The target is an ASCH domain-containing protein from Microbacteriaceae.

Target sequence: MRVAPDYTVESFGDSPRLADALLREVTHGAKRATAELATAFHADGDQLPRIGSHWIACDGRGHPAIIMRSTELRLATFNEVDEAFAYDEGEDDRTLASWRREHRRYWERTCAARGVEWSEDDEIVLERFRVVWPPEFAD

Starting nanobody (VHH), numbered sequentially along the chain: EVQLVESGGGLVQPGRSLTLSCAASGFTGSVLFMGWYRQAPGKQRELVAAIVGRRIYYADSVKGRFTISRDNAKNSIYLQMNSLRPEDTALYYCAALLADPSDEVYWGQGTQVTVSS

Folding the sequences together gives this model.
């Protein structure tokens, strides 16, 4: 009998370089949130995260780097994302302005790669997390 | 109750081999991580080898000499340590992280490996 795992294995971002950069923000910076289009989960055949679900995040070479557990989840549109979430996502200068600029750029690219057009009305899964492994980076 | 029990440590000469075993019981969910740490006197505990999901990690200092394996039927992992060196001397711990509500890393009591002439 086959049992589906109760965790996912993924990399941040859409490239090896971005995966490494975002992991560094988790391990050496303040990144404790992440955002992804709900449609991206469907396109990859992935389950949406749940509070308490685990994610093994891999580096750009595909090696497991950290394990995280989801602590907060909400659905929002692009314009509903607030300064507090942008700050907790911990990327760039941690402002909403840079968050919007960089995530627009990112989703326009990933949606185009899937053959669809990105819209500011698309649902985004907003996730906060804590790091649970390895011990040196755990919260 | 999750329990991890290590065995197979001992005193060996440089260049020799040892196999460590870790038997696990009481798992309450999927295994996210299971592996071997070691701690030498006065040093920080360091990850040596691990199975994380379906992938295997080795520390650079042991790559090519140590091999980790898992027997899912027995809920056990093993560490085959070849070409042992004095700097491999340490207390070796089995550790596991499960996909359960605790988020706790479970540790065994450790098994001593001493590599000396």
């Amino acid at each position: 009998m086959r049992v589906a795992p109760d965790y996912t294995v993924e990399s941040f971002g859409d490239s090896p370089r971005l995966a490494d950069a975002l992991l560094r923000e988790v391990t050496h910076g303040a990144k404790r949130a992440t955002a992804e289009l709900a449609t991206a989960f469907h396109a990859d055949g992935d389950q949406l995260p749940r509070i308490g679900s685990h994610w093994i995040a891999c580096d750009g070479r595909g090696h497991p780097a950290i394990i995280m557990r989801s602590t907060e989840l909400r659905l929002a549109t692009f314009n509903e994302v607030d300064e507090a979430f942008a700050y907790d996502e911990g990327e760039d200068d941690r402002t909403l302005a840079s968050w919007r600029r960089e995530h627009r750029r990112y989703w326009e690219r990933t949606c185009a790669a899937r053959g669809v057009e990105w819209s500011e009305d698309d649902e985004i899964v907003l996730e906060r997390f804590r790091v649970v492994w390895p011990p040196e980076f755990a919260d | 109750e999750v329990q991890l029990v290590e065995s197979g440590g001992g005193l060996v000469q440089p260049g020799r081999s040892l196999t460590l075993s870790c038997a696990a019981s009481g798992f309450t969910g999927s295994v996210l991580f299971m592996g071997w740490y070691r701690q030498a006197p006065g040093k920080q505990r360091e990850l040596v080898a691990a199975i994380v999901g379906r992938r295997i990690y080795y520390a650079d200092s042991v790559k090519g000499r140590f091999t980790i394996s898992r027997d899912n039927a027995k809920n056990s992992i093993y560490l085959q340590m070849n070409s042992l060196r004095p700097e491999d001397t340490a207390l070796y711990y089995c550790a596991a992280l499960l996909a359960d509500p605790s988020d706790e890393v479970y540790w065994g009591q450790g098994t001593q490996v001493t590599v000396s002439s």

All structures and binding outcomes here come from a structure prediction model, and none has been measured in an experiment.

The first variant, L32W/V52L, is strongly disfavored by the calculation relative to the starting design. In that design, the binder's Leu32 in CDR1 rests against target Tyr7, His54 and Ile67, while its Val52 in CDR2 lies on target Ile56 and Pro64. With both enlarged, the model cannot place the nanobody reliably, so there are no new contacts to interpret. Crowding is a reasonable guess, though either change could be responsible. The starting design remains the reference, the best so far and the one on which the next variant is built.

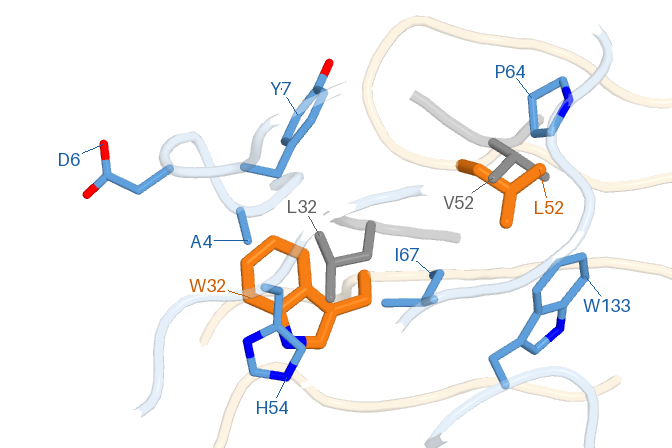
L32W/V52L near target Tyr7, His54, Pro64 and Ile67, with old side chains in gray, new ones in orange and target residues in blue. These views use one predicted model apiece and draw its polar contacts as dashes; the description keeps to bonds found in a majority of the models.

F33M, in CDR1, gives a better predicted binder. Both the old phenylalanine and the new methionine lean on target Trp133, and the binder's Val52 now reaches that tryptophan too. A flexible methionine may fit around the indole more easily than a rigid phenyl ring, letting its neighbors close in. This variant becomes the reference.

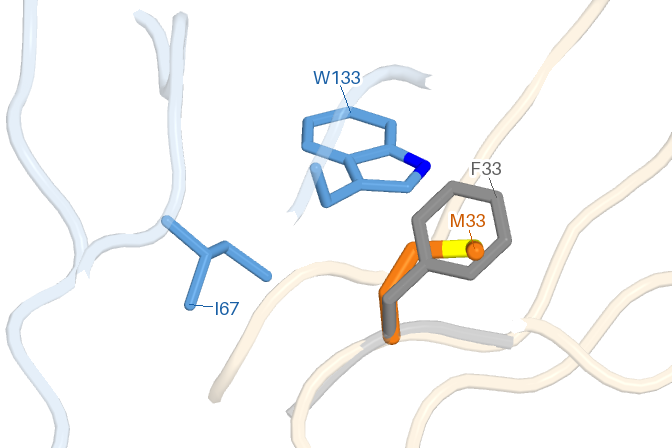
F33M beside target Ile67 and Trp133.

R55N, in CDR2, leaves predicted binding about the same. The binder's Arg55 hydrogen bonds to the backbone of target Gly62 and lies against target Pro64, and asparagine does both as well. Arginine's charge and length therefore seem dispensable when a shorter polar group can make the same bond. The reference keeps Arg55.

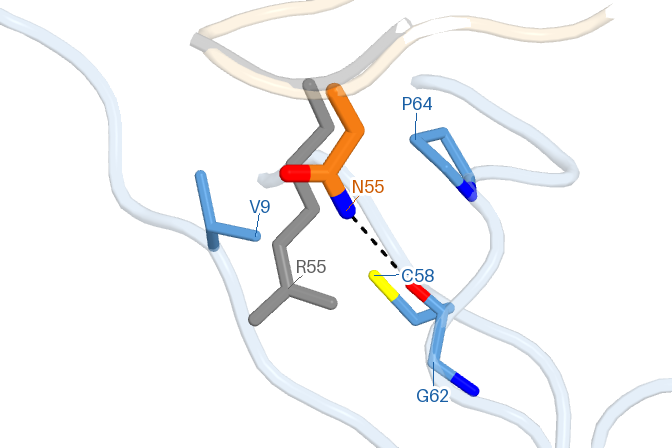
R55N with target Val9, Cys58, Gly62 and Pro64.

L97M/D103W, both in CDR3, is a large predicted loss. In the reference, the binder's Leu97 contacts target Ile67 and Trp133. Its Asp103 sits against target Arg69 and Val132 and forms salt bridges with target Arg69 and Arg130. The variant yields no trustworthy bound arrangement. Replacing a small carboxylate with a bulky neutral ring beside these arginines is a plausible cause, but the pair does not separate that from the effect of methionine. Neither change is kept.

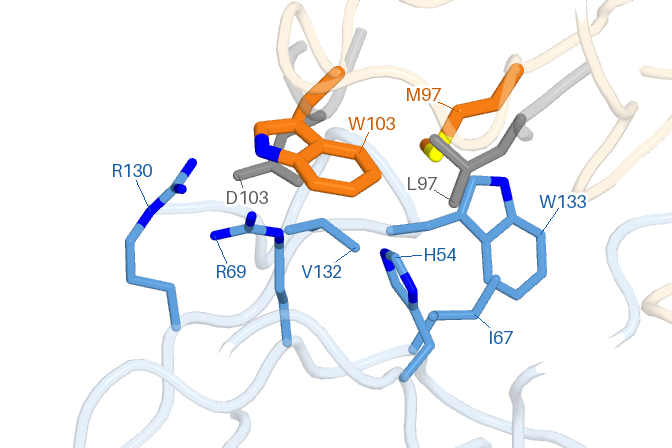
L97M/D103W among target Ile67, Arg69, Arg130, Val132 and Trp133.

Y57N/V105I is predicted to boost binding. In the binder's CDR2, Tyr57 has no consistent partner, whereas Asn57 hydrogen bonds to the backbone of target Pro64. In its CDR3, Val105 only grazes target Val132 and Trp133, whereas the longer Ile105 settles against target Pro135, a loop residue whose ring offers a nonpolar surface. Either change, or both, could account for the gain. Both go into the new reference.

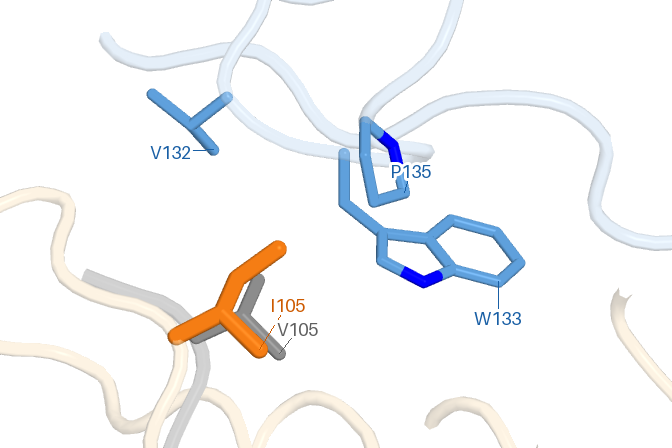
V105I next to target Val132, Trp133 and Pro135.

With L32G, the nanobody is predicted to bind more weakly. Leucine covers target Tyr7, His54 and Ile67, but glycine has no side chain and only skims target Val3, Ala4, Tyr7 and Ile67. The binder shifts: its Phe27 and Val31 meet target Met1, and its Ser30 gains contact with target Ala4 while losing a hydrogen bond to target Asp6. These new contacts near the target's N-terminus apparently do not make up for the missing hydrophobic side chain. Leu32 stays.

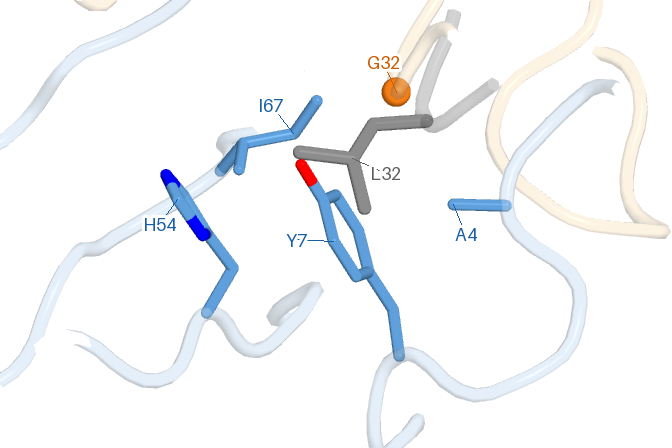
L32G with target Ala4, Tyr7, His54 and Ile67.

The calculation sees little difference with L97I. Isoleucine retains leucine's contact with target Trp133 but gives up target Ile67. Elsewhere, the binder's Ser30 gains a hydrogen bond to the backbone of target Asp6 and a contact with target Tyr7, and its Arg55 reaches target Cys58. These adjustments may offset the lost contact, or that contact may matter little. The reference is unchanged.

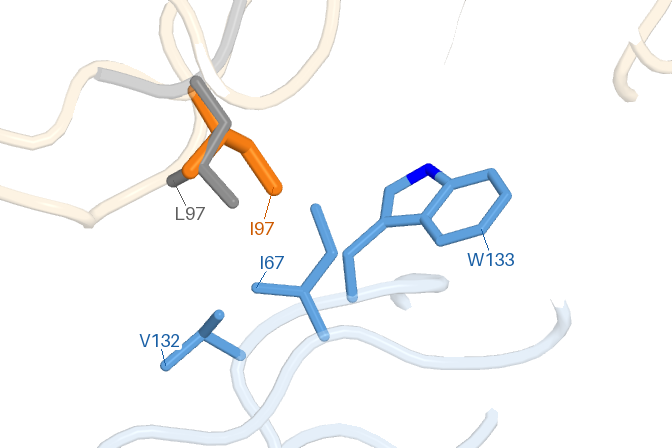
L97I near target Ile67, Val132 and Trp133.

V52I is essentially neutral for predicted binding. Valine and isoleucine touch the same nonpolar patch, made of target Ile56, Pro64, Ile67 and Trp133. Over in CDR1, the binder's Phe27 picks up target Met1, and its Ser30 trades the hydrogen bond to target Asp6 for contacts with target Arg2 and Ala4. The patch seems to have room for an extra carbon without rewarding it, so Val52 remains.

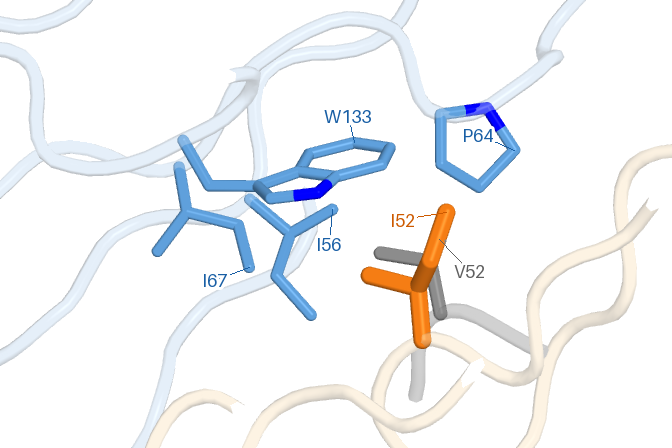
V52I against target Ile56, Pro64, Ile67 and Trp133.

A50L/D103Y makes a much poorer predicted binder. Binder position 50, in CDR2, has no lasting contact with the target as either alanine or leucine. At binder position 103, tyrosine hydrogen bonds to target His54 and Arg69 and lies against them and Val132, but the aspartate's salt bridges are gone. The nanobody also moves, bringing CDR1 against the target's N-terminal residues. Its framework Tyr37 loses a hydrogen bond to target Trp133, its Ser30 loses the bond to target Asp6, and its Val52 leaves target Ile67. Lost charge pairing is a likely contributor, although Leu50 could be acting indirectly. The variant is dropped.

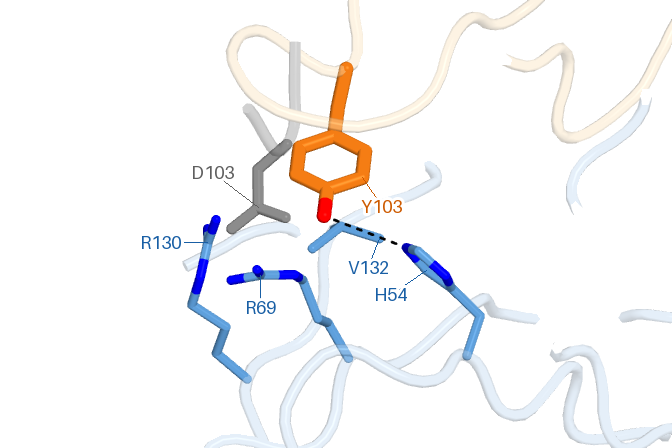
D103Y with target His54, Arg69, Arg130 and Val132.

A99S, in CDR3, is neither favored nor disfavored by the calculation. Alanine and serine alike make only glancing contact with target Asp6 and His54, and the added hydroxyl finds no steady hydrogen bond to the target. The binder's Trp107 gains a contact with target Pro135, to no evident benefit. Position 99 looks peripheral, and the reference keeps alanine.

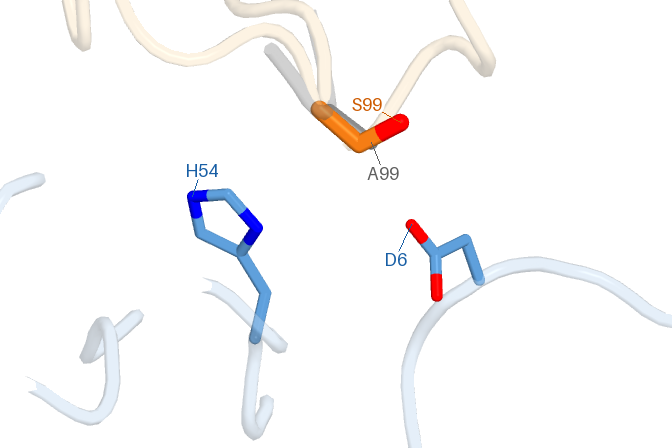
A99S beside target Asp6 and His54.

L97A is predicted to bind about as well as the reference. Alanine loses leucine's contacts with target Ile67 and Trp133 and makes no steady ones of its own. Meanwhile the binder's Ile105 reaches target Trp133, and its Trp107 meets target Pro135. Neighbors may be compensating, and together with L97I this suggests that Leu97 contributes less than its place in the interface would imply. The change is not carried forward.

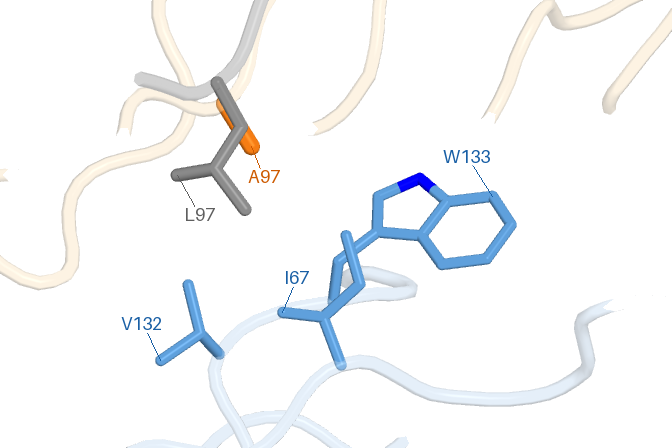
L97A near target Ile67, Val132 and Trp133.

N57W/D103Q is predicted to diminish binding sharply. The binder's Trp57 only brushes target Pro64, without the backbone hydrogen bond that asparagine makes. Its Gln103 still touches target Arg69 and hydrogen bonds to target Arg130, but a neutral amide cannot form salt bridges, and the contact with target Val132 disappears. New contacts from binder Leu47 to target Trp133 and from binder Arg55 to target Gly62 do not rescue it. The result fits a need for negative charge at position 103, though the tryptophan may share the blame. The reference stands.

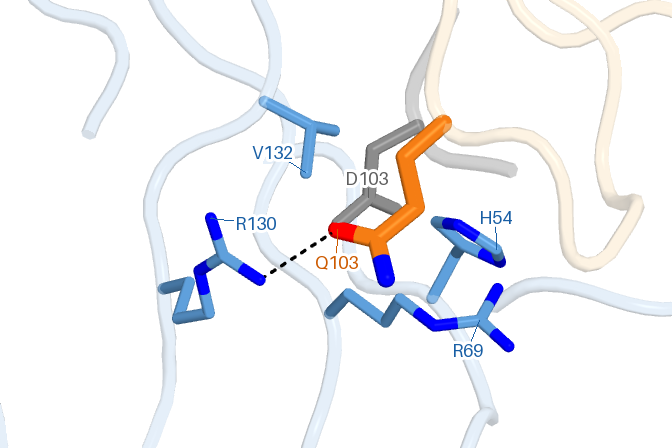
D103Q among target His54, Arg69, Arg130 and Val132.

For L97F/D103F, the predicted loss is large. Phenyl rings replace both the leucine next to target Ile67 and Trp133 and the aspartate paired with target Arg69 and Arg130, and the model no longer settles on a credible complex. Added bulk, lost charge or both could be at fault, and there are no dependable contacts to decide between them. Both changes are set aside.

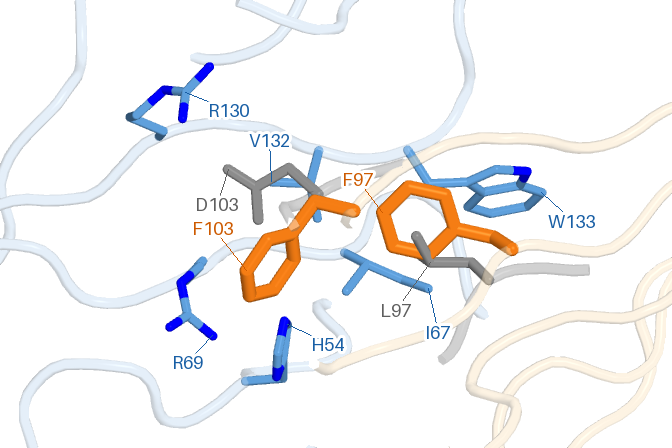
L97F/D103F with target Ile67, Arg69, Arg130, Val132 and Trp133.

N57L is favored by the calculation. The binder gives up Asn57's hydrogen bond to the backbone of target Pro64, and leucine makes only light contact with target His63, Pro64 and Trp133. The contacts do not really explain the gain. Perhaps a nonpolar side chain costs less to shield from water at the rim of this hydrophobic patch than an amide does. In any case, the hydrogen bond appears dispensable, and Leu57 joins the reference.

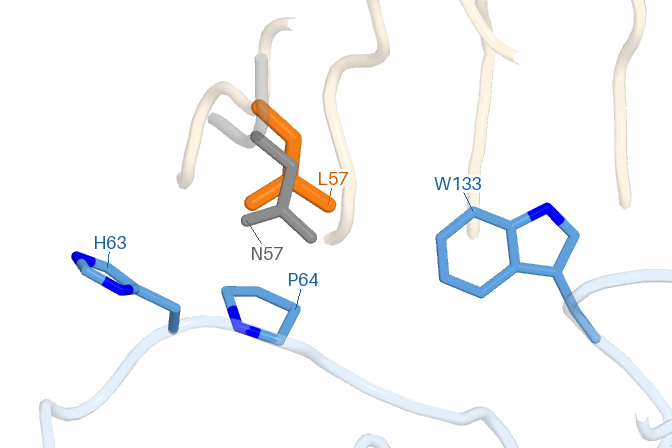
N57L beside target His63, Pro64 and Trp133.

D103Y on its own is predicted to bind far more weakly. Tyrosine again hydrogen bonds to target His54 and Arg69 and rests against them and Val132, at the expense of the salt bridges to target Arg69 and Arg130. The nanobody repositions, so that its Leu32 and Leu97 leave target Ile67 and its Val52 leaves target Pro64. In exchange, the backbone of binder Leu32 bonds to target Tyr7, and binder Leu47 and Arg55 touch target Trp133 and Val9, respectively. With no second change involved, this substitution is enough for a large predicted loss. The likeliest reading is that hydrogen bonds and aromatic surface cannot replace a compact negative charge here. Asp103 is retained.

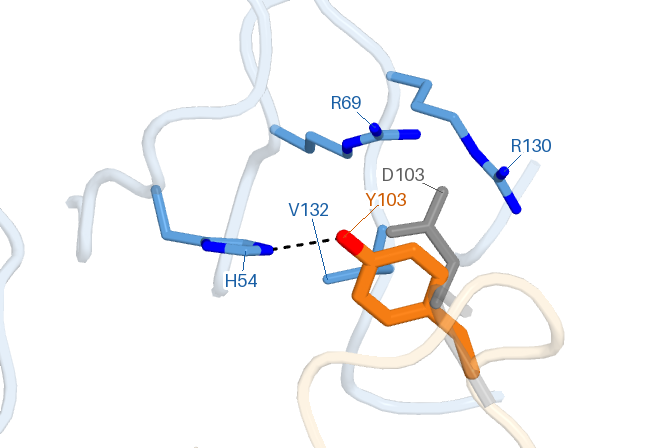
D103Y next to target His54, Arg69, Arg130 and Val132.

R55V is a poorer predicted binder. Valine preserves the contact with target Pro64, but its side chain cannot hydrogen bond to the backbone of target Gly62. Since asparagine keeps that bond and is tolerated, the loss probably reflects the missing hydrogen bond more than the missing charge. Arg55 stays.

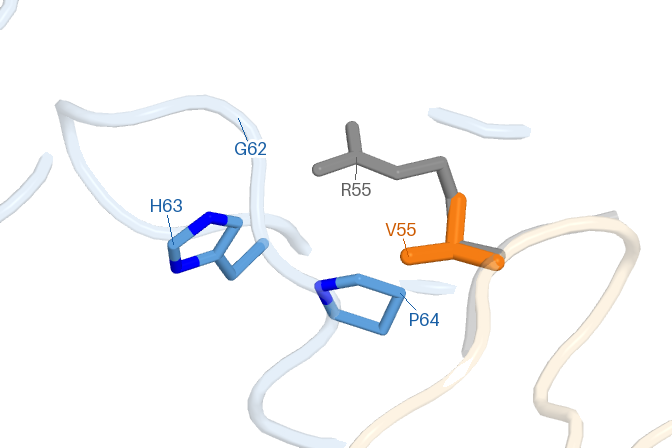
R55V with target Gly62, His63 and Pro64.

The best design overall is the reference established by N57L, which differs from the start by F33M/Y57L/V105I. It is a far better predicted binder than the starting nanobody, and its interface is modelled with confidence.

Final sequence: EVQLVESGGGLVQPGRSLTLSCAASGFTGSVLMMGWYRQAPGKQRELVAAIVGRRILYADSVKGRFTISRDNAKNSIYLQMNSLRPEDTALYYCAALLADPSDEIYWGQGTQVTVSS

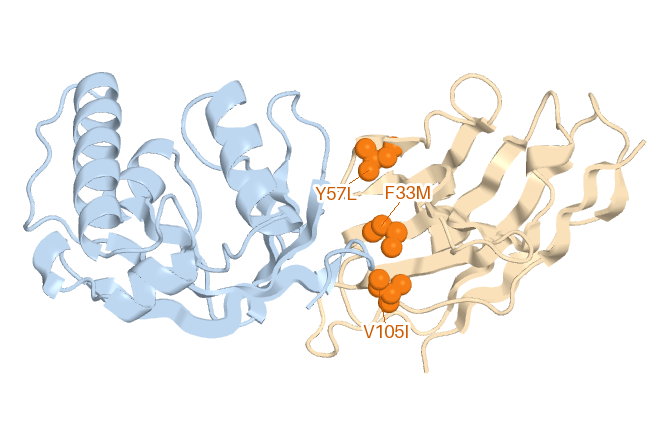
The whole final complex, with the target in pale blue, the binder in pale orange and the side chains of F33M/Y57L/V105I as orange spheres.

For this target, the predictions most clearly favor a small acidic residue at binder position 103, paired with target Arg69 and Arg130. Every variant that replaces Asp103, whether with an aromatic residue or glutamine, is a large predicted loss, although only tyrosine is tested alone.

They also favor medium-sized hydrophobic side chains over the target surface formed by Tyr7, His54, Ile56, Pro64, Ile67 and Trp133. On the binder, that means leucine at 32, methionine in preference to phenylalanine at 33, and valine or isoleucine at 52, with Tyr37 hydrogen bonding to target Trp133. Binder position 55 appears to need a hydrogen bond donor for the backbone of target Gly62, and either arginine or asparagine serves. Leucine is preferred to asparagine at binder position 57, and Ile105 fits against target Pro135, though its own contribution is not isolated. Binder position 97 accepts leucine, isoleucine or alanine, and 99 accepts alanine or serine. What the predictions advise against in the binder is removing the charge at 103, stripping 32 down to glycine, enlarging 32 and 52 together, and giving up the hydrogen bond at 55.